The target is a DUF4276 family protein from Pseudomonadota, with the sequence: MIRVYLLVEGQTEETFVNDLLQPHCAEMGLYLTPIIVSTSTGHRGGVVRYAKVKSQIERLCKQDARAYVSTLFDLYALPDDFPGKSNRDFPGAANGRCKAEFLEAKLAADIGQRNFIAHLQVHEFEALLFTRIEDFTPWVDDASMLAPLRAVRKTTAPEDINDSPQTAPSKRILAAMPHYQKTSHGPQIACAIGLHPMRAACPHFDHWLQRIEGLA

The starting design is a 66-residue minibinder: SREAAVLEMAERLARHHQGRALPVQDDPDEEFEVDRSVLRKDEDGNFVVEFADKDGKVRGTFKAKV

Backbone model:
Amino acid sequence: MIRVYLLVEGQTEETFVNDLLQPHCAEMGLYLTPIIVSTSTGHRGGVVRYAKVKSQIERLCKQDARAYVSTLFDLYALPDDFPGKSNRDFPGAANGRCKAEFLEAKLAADIGQRNFIAHLQVHEFEALLFTRIEDFTPWVDDASMLAPLRAVRKTTAPEDINDSPQTAPSKRILAAMPHYQKTSHGPQIACAIGLHPMRAACPHFDHWLQRIEGLA
Amino acid sequence: SREAAVLEMAERLARHHQGRALPVQDDPDEEFEVDRSVLRKDEDGNFVVEFADKDGKVRGTFKAKV
């Protein structure tokens, strides 16, 4: 059994890991343990300051050199002190995958631990839910409310959605489904979609999960 | 079946929020800590998950439609 500690932003991602990723990885002899990053007493989750997250990553890497440590952080919400975020060579005009790869490389270099694997979710967790809009239908009174989400998905891959000025995945979901609550609906929709369709639609996510699977 | 799949989603939802903070229904700026959840079936055959605080007041409700 190979252990992988996965730092996540909050309860949504913790539930996603526990309910969807860990059962899949366990069949391969991998044991994923999600760890919610701490930010403040009044707030739970989110990468608010990189320095605090860096210390947590380093401690995990050093406490168990036989384990692996990875991240699942939203690209959208990264703080200004995140490695590479304020660099002059940051590819600000590029697509989300290019931005994520740049920052992942900077994070990995800044951590500098051989058992660390950097991963940023392009652009946020809710991008994964665009894999299959029909799995939103239990949570809306009228499936016709989902028409705007279907229209976006018809022309845009999930990991490309955040390329326009007003259009983060979570913003689009809230506009169509005002009662959407990320921590409640997000993991349930993700589990209904499942990993196979999600990996097929989300190549950056799929590439990371292949890397994790390769540790076994 | 669709009913079984929706029930499984509702059951998962009911389990995951025990002891966690959720937004108050229709007020995303206010949160409550979940003390208890109840899963029930409504008159239309849909599943309803109700989350109550420690005083027994239902503060959050989710409908999962079959």

The site on the target is mostly helical. It combines a polar, acidic stretch (Q11, E14, T15, D19), a hydrophobic patch at P138 and W139 followed by loop residues V140 and D141, and a surface running from Q181 to A192. The binder meets it with its first helix, its first and fourth strands and its C-terminal loop.

All structures and binding effects described here come from a prediction model, not from experiments. Each variant is made from, and compared with, the template, meaning the best design up to that point.

R12→H/A64→N is predicted to be strongly deleterious. In the template, binder R12 lies against target D19 and C191 and hydrogen-bonds to Q188, while binder A64 rests on target W139. Histidine has less reach and asparagine adds polarity beside the tryptophan, but the variant cannot be placed reliably, and either mutation could be responsible.

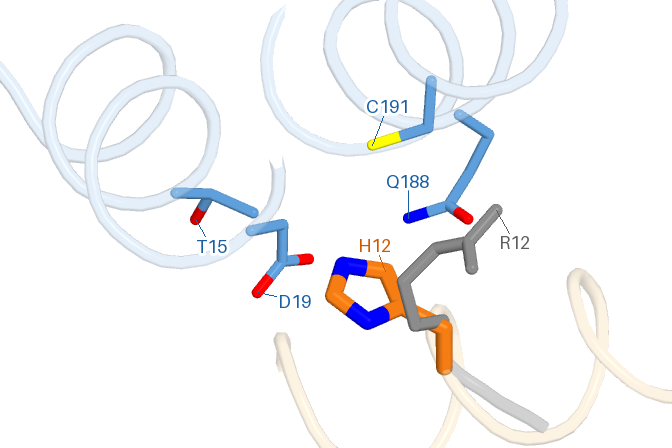
R12→H overlaid on the template's pose near target D19, Q188 and C191, with the old side chain gray, the new one orange and target residues blue. The close-ups each come from a single predicted structure, whose polar contacts are dashed; the text counts only contacts that most of the models share.

With R12→A alone, predicted affinity falls sharply. Alanine cannot supply the arginine's hydrogen bond to target Q188 and is probably too short to reach D19 and C191. No dependable binding mode remains, which suggests that this long, positive side chain is an anchor.

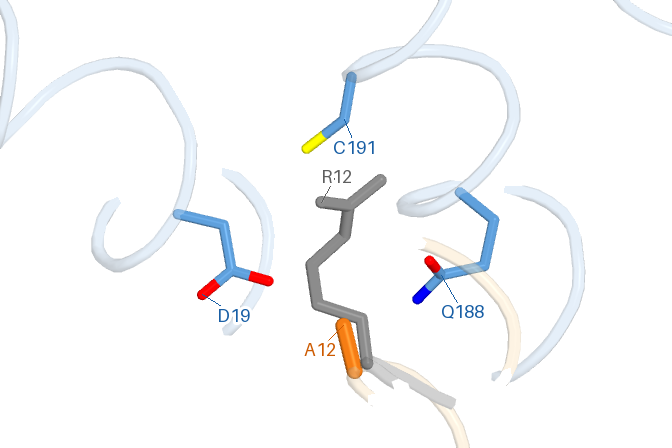
R12→A overlaid on the template's pose, with target D19, Q188 and C191.

M9→L lowers predicted affinity. From the binder's first helix, methionine touches target P138, W139 and A192. Leucine keeps the latter two but trades P138 for Q188, and binder P23 loses its contact with target Q181. Both side chains are hydrophobic, so the flexible, unbranched shape of methionine may be what suits this patch.

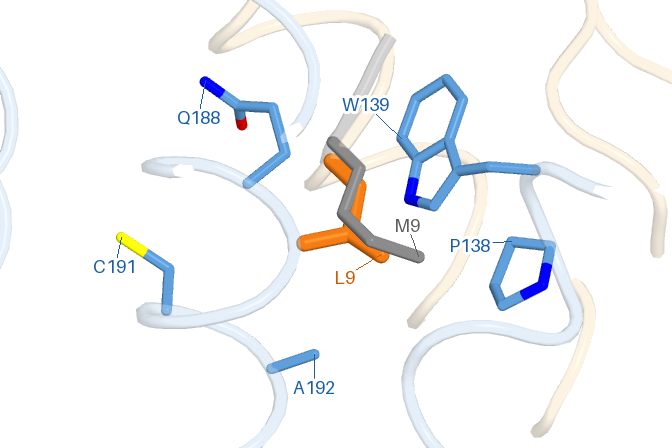
M9→L among target P138, W139, Q188 and A192.

R20→E is predicted to be highly deleterious. Binder R20, on the first strand, contacts target Q11 and forms a salt bridge with E14. The variant has no trustworthy pose, plausibly because glutamate removes that bridge and brings negative charge to an already acidic surface.

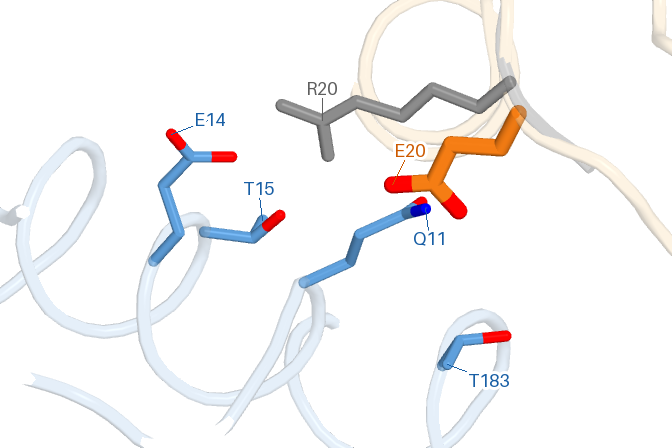
R20→E superimposed on the template's pose, beside target Q11, E14 and T15.

For M9→F/R20→M, predicted affinity drops steeply. A rigid ring replaces the methionine next to target P138 and W139, and binder position 20 loses the charge that pairs with target E14. The modelled complex is too uncertain to show which matters more.

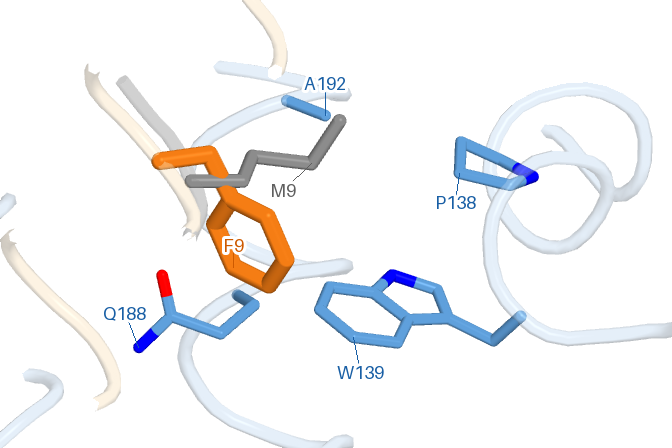
M9→F overlaid on the template's pose, with target P138, W139, Q188 and A192.

G60→Q/K65→R is predicted to be beneficial, and both mutations enter the template. Binder Q60 grazes target Q181, where glycine has no stable contact, although binder P23 loses touch with that residue. Binder R65 keeps the lysine's backbone-to-backbone hydrogen bond with target P138. It also hydrogen-bonds to the backbone of V140 in place of that of D141, and gains a salt bridge with D141. Arginine looks well suited to this acidic loop, but neither mutation can be credited alone.

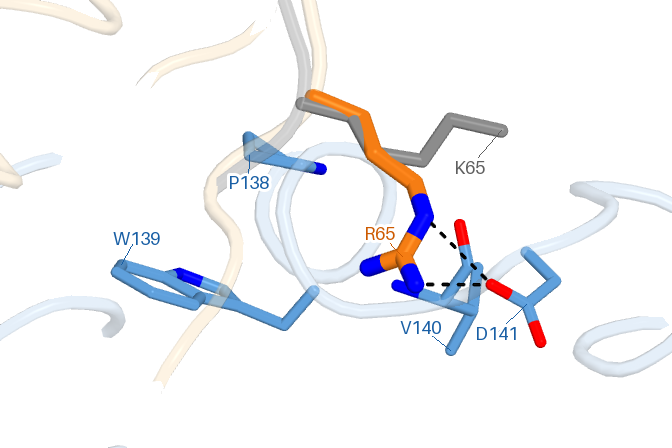
K65→R beside target P138, W139, V140 and D141.

A52→S/R65→K is predicted to be neutral, so the template stays. Binder position 52 makes no lasting target contact with either side chain. Lysine returns to its earlier contacts, giving up the salt bridge with target D141, and binder P23 regains target Q181. The bridge therefore seems dispensable, with either long, positive residue serving at 65.

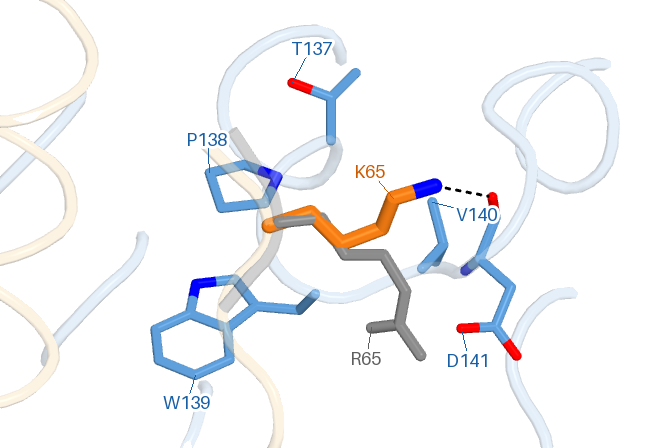
R65→K alongside target residues T137 to D141.

Predicted affinity falls a long way with R2→K/R65→N. In the template, binder R2 hydrogen-bonds to target T137, and binder R65 engages target P138, V140 and D141. The variant finds no convincing pose. Asparagine lacks the length and charge that lysine and arginine share, a plausible cause, though the change at position 2 may contribute.

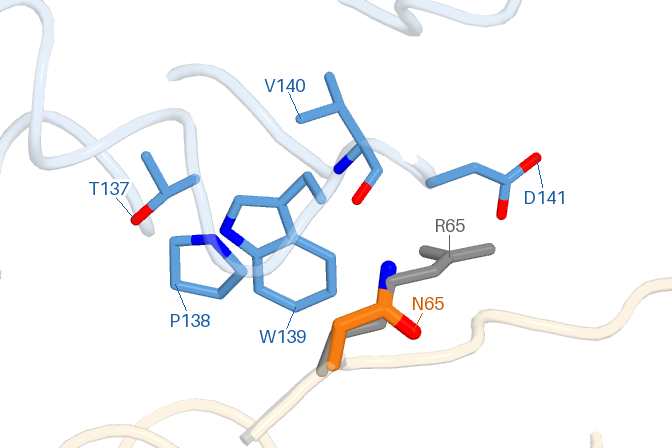
R65→N superimposed on the template's pose, along target T137 to D141.

V24→R/L39→V raises predicted affinity, and both mutations are carried forward. Binder position 24 is in a loop and 39 is on the second strand. Neither touches the target consistently before or after, so the contacts do not explain the gain.

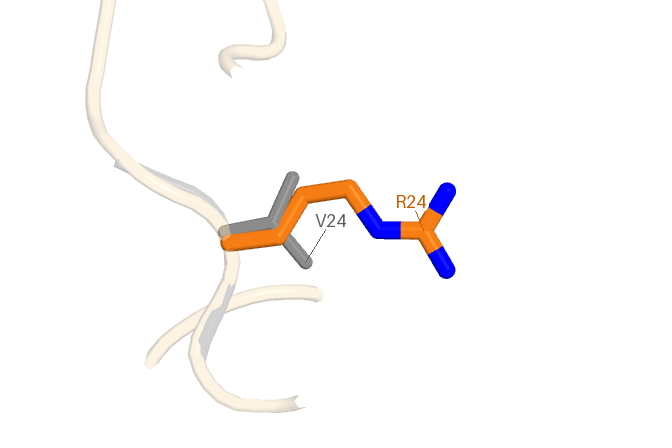
V24→R, with no target residue near enough to be drawn.

F62→D/A64→I is predicted to be severely deleterious. On the binder's fourth strand, F62 lies across target Q181, S184 and H185, whereas aspartate offers only a hydrogen bond to H185. Isoleucine at 64 reaches target P138 as well as W139. Binder M9 and R65 gain hydrogen bonds, but R12 loses its bond to target Q188 and its contact with C191, and binder L13 also leaves Q188. The new polar contacts apparently cannot make up for the lost ring and the disturbed helix contacts.

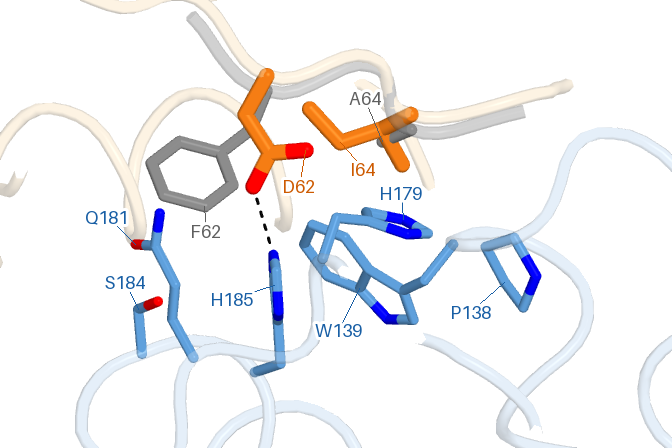
F62→D/A64→I facing target P138, W139, Q181, S184 and H185.

L13→Y/R65→N brings a large fall in predicted affinity. Binder L13 sits among target W139, S184 and Q188, where tyrosine may be too bulky. No reliable complex emerges to check this, and since R65→N also appears in an earlier unfavorable variant, the tyrosine's share is unclear.

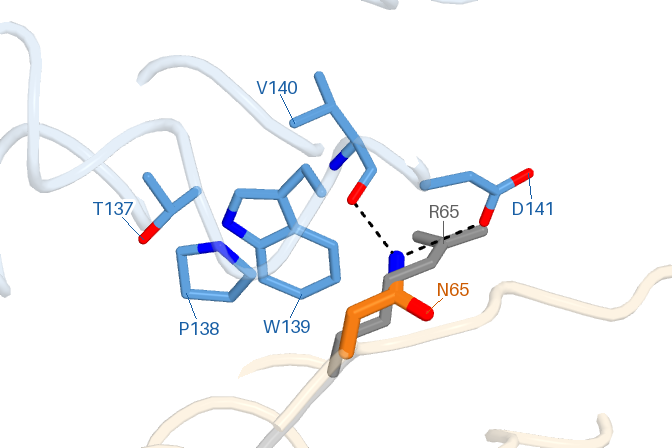
R65→N with target T137, P138, W139, V140 and D141.

F62→I/A64→K is predicted to be very deleterious. Isoleucine keeps binder position 62 hydrophobic but lacks the flat ring that covers target Q181, S184 and H185. Lysine puts a long, charged chain where alanine meets target W139. Either could spoil the fit, and the binder's placement becomes uncertain.

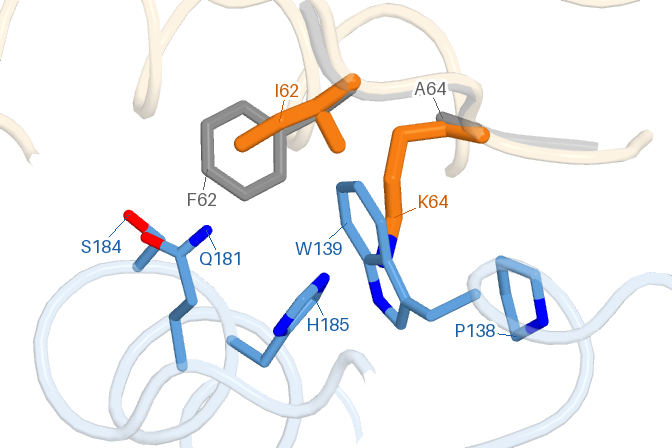
F62→I/A64→K overlaid on the template's pose, near target W139, Q181, S184 and H185.

With H16→T, predicted affinity rises sharply, and the variant becomes the template. Binder H16, in the first helix, hydrogen-bonds to target D19 in the starting design but by this stage contacts only T15. Threonine lightly brushes target Q11, T15, D19, T183 and Q188. No strong new contact accounts for the gain; a smaller side chain may simply let the helix settle more comfortably.

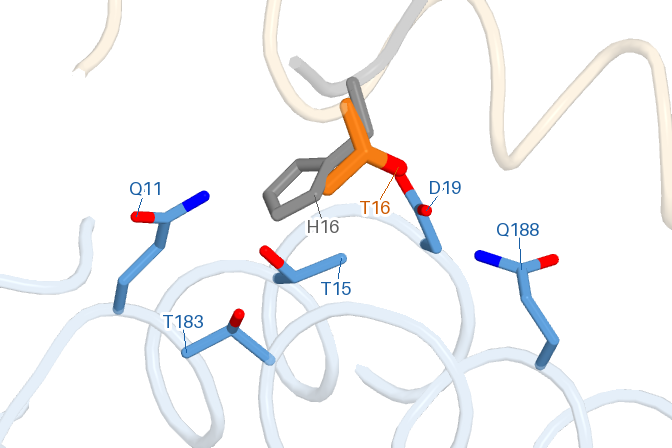
H16→T amid target Q11, T15, D19, T183 and Q188.

R12→Q/T16→Q sends predicted affinity far down. Binder Q12 still touches target Q188 but loses the arginine's hydrogen bond to it, along with the contacts to D19 and C191. Binder Q16 leans on target T15 and hydrogen-bonds to Q188 and the T183 backbone, evidently without compensating. The result agrees with R12→A, though the larger residue at 16 may also carry a cost.

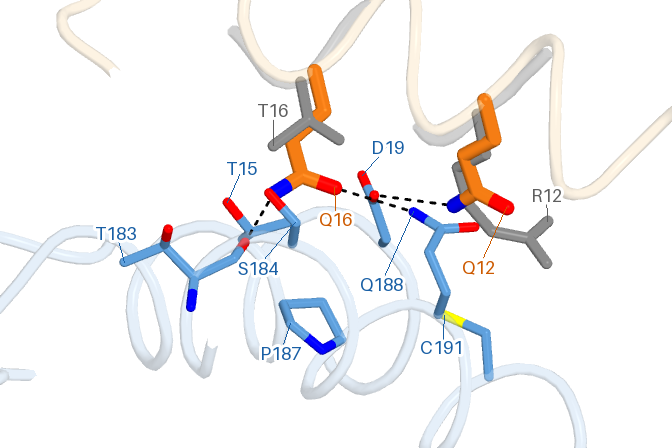
R12→Q/T16→Q with target T15, D19, T183, Q188 and C191.

L13→Q/F62→Q is predicted to be strongly deleterious. Both original binder residues contact target S184, with the leucine also against W139 and Q188 and the phenylalanine against Q181 and H185. Polar amides probably strip the hydrophobic middle from the interface, and no well-defined complex is obtained.

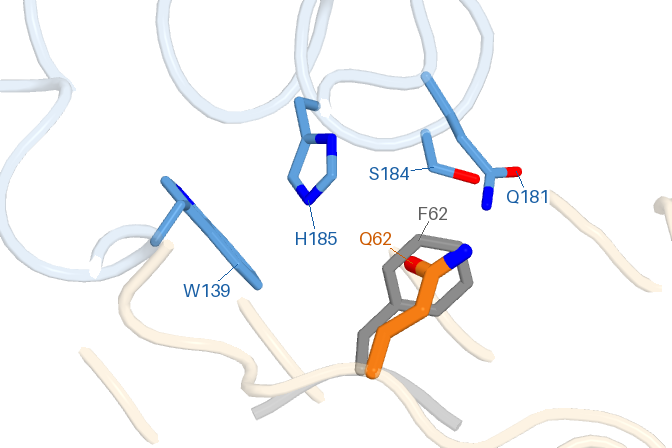
F62→Q superimposed on the template's pose, with target W139, Q181, S184 and H185.

Under F62→H/A64→G, predicted affinity falls heavily. Binder H62 stays against target Q181 and S184 and hydrogen-bonds to H185, while G64 only skims target P138 and W139. Binder H17 swaps a hydrogen bond with target Q11 for one with the T183 backbone, and binder R20 gains one with target T15. Lost nonpolar contact, from the more polar ring, the missing methyl group or both, is a likely cause, and glycine may also loosen the strand.

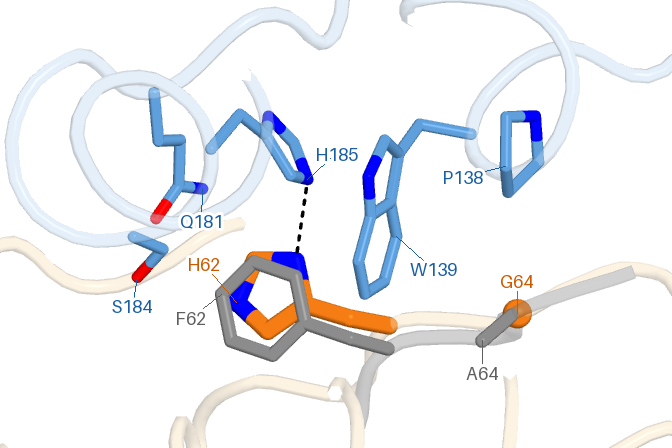
F62→H/A64→G opposite target P138, W139, Q181, S184 and H185.

The best design overall carries H16→T/V24→R/L39→V/G60→Q/K65→R. It has a confidently modelled interface and is predicted to bind far better than the starting design. Its sequence is: SREAAVLEMAERLARTHQGRALPRQDDPDEEFEVDRSVVRKDEDGNFVVEFADKDGKVRQTFKARV

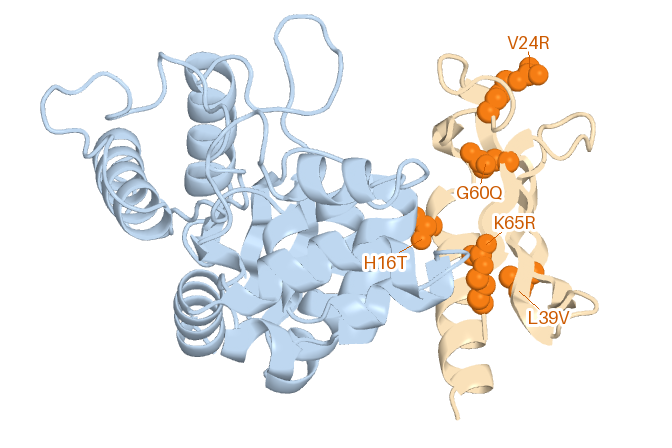
The final complex, with the target pale blue, the binder pale orange and side chains that differ from the start as orange spheres.

Against this target, the predictions favor a hydrophobic center flanked by positive side chains. On the binder, the center consists of a flexible M9 against target P138 and W139, L13 and a small A64 against target W139, and an aromatic F62 across target Q181, S184 and H185. The evidence for positions 13, 62 and 64 comes only from paired mutations.

Around that center, the favored binder keeps R12 for target D19, Q188 and C191, and R20 for target E14. It has arginine or lysine at 65, by target P138 and D141, and a compact threonine in preference to histidine at 16. Binder H17 hydrogen-bonds to target Q11 and S184 but is never varied, and the R24/V39 pair is favored for reasons the interface does not reveal.

The predictions argue against shortening R12, placing an acid opposite target E14, and making the central residues more polar or very different in shape. Extra hydrogen bonds are a poor guide here, since several variants gain them while predicted affinity falls.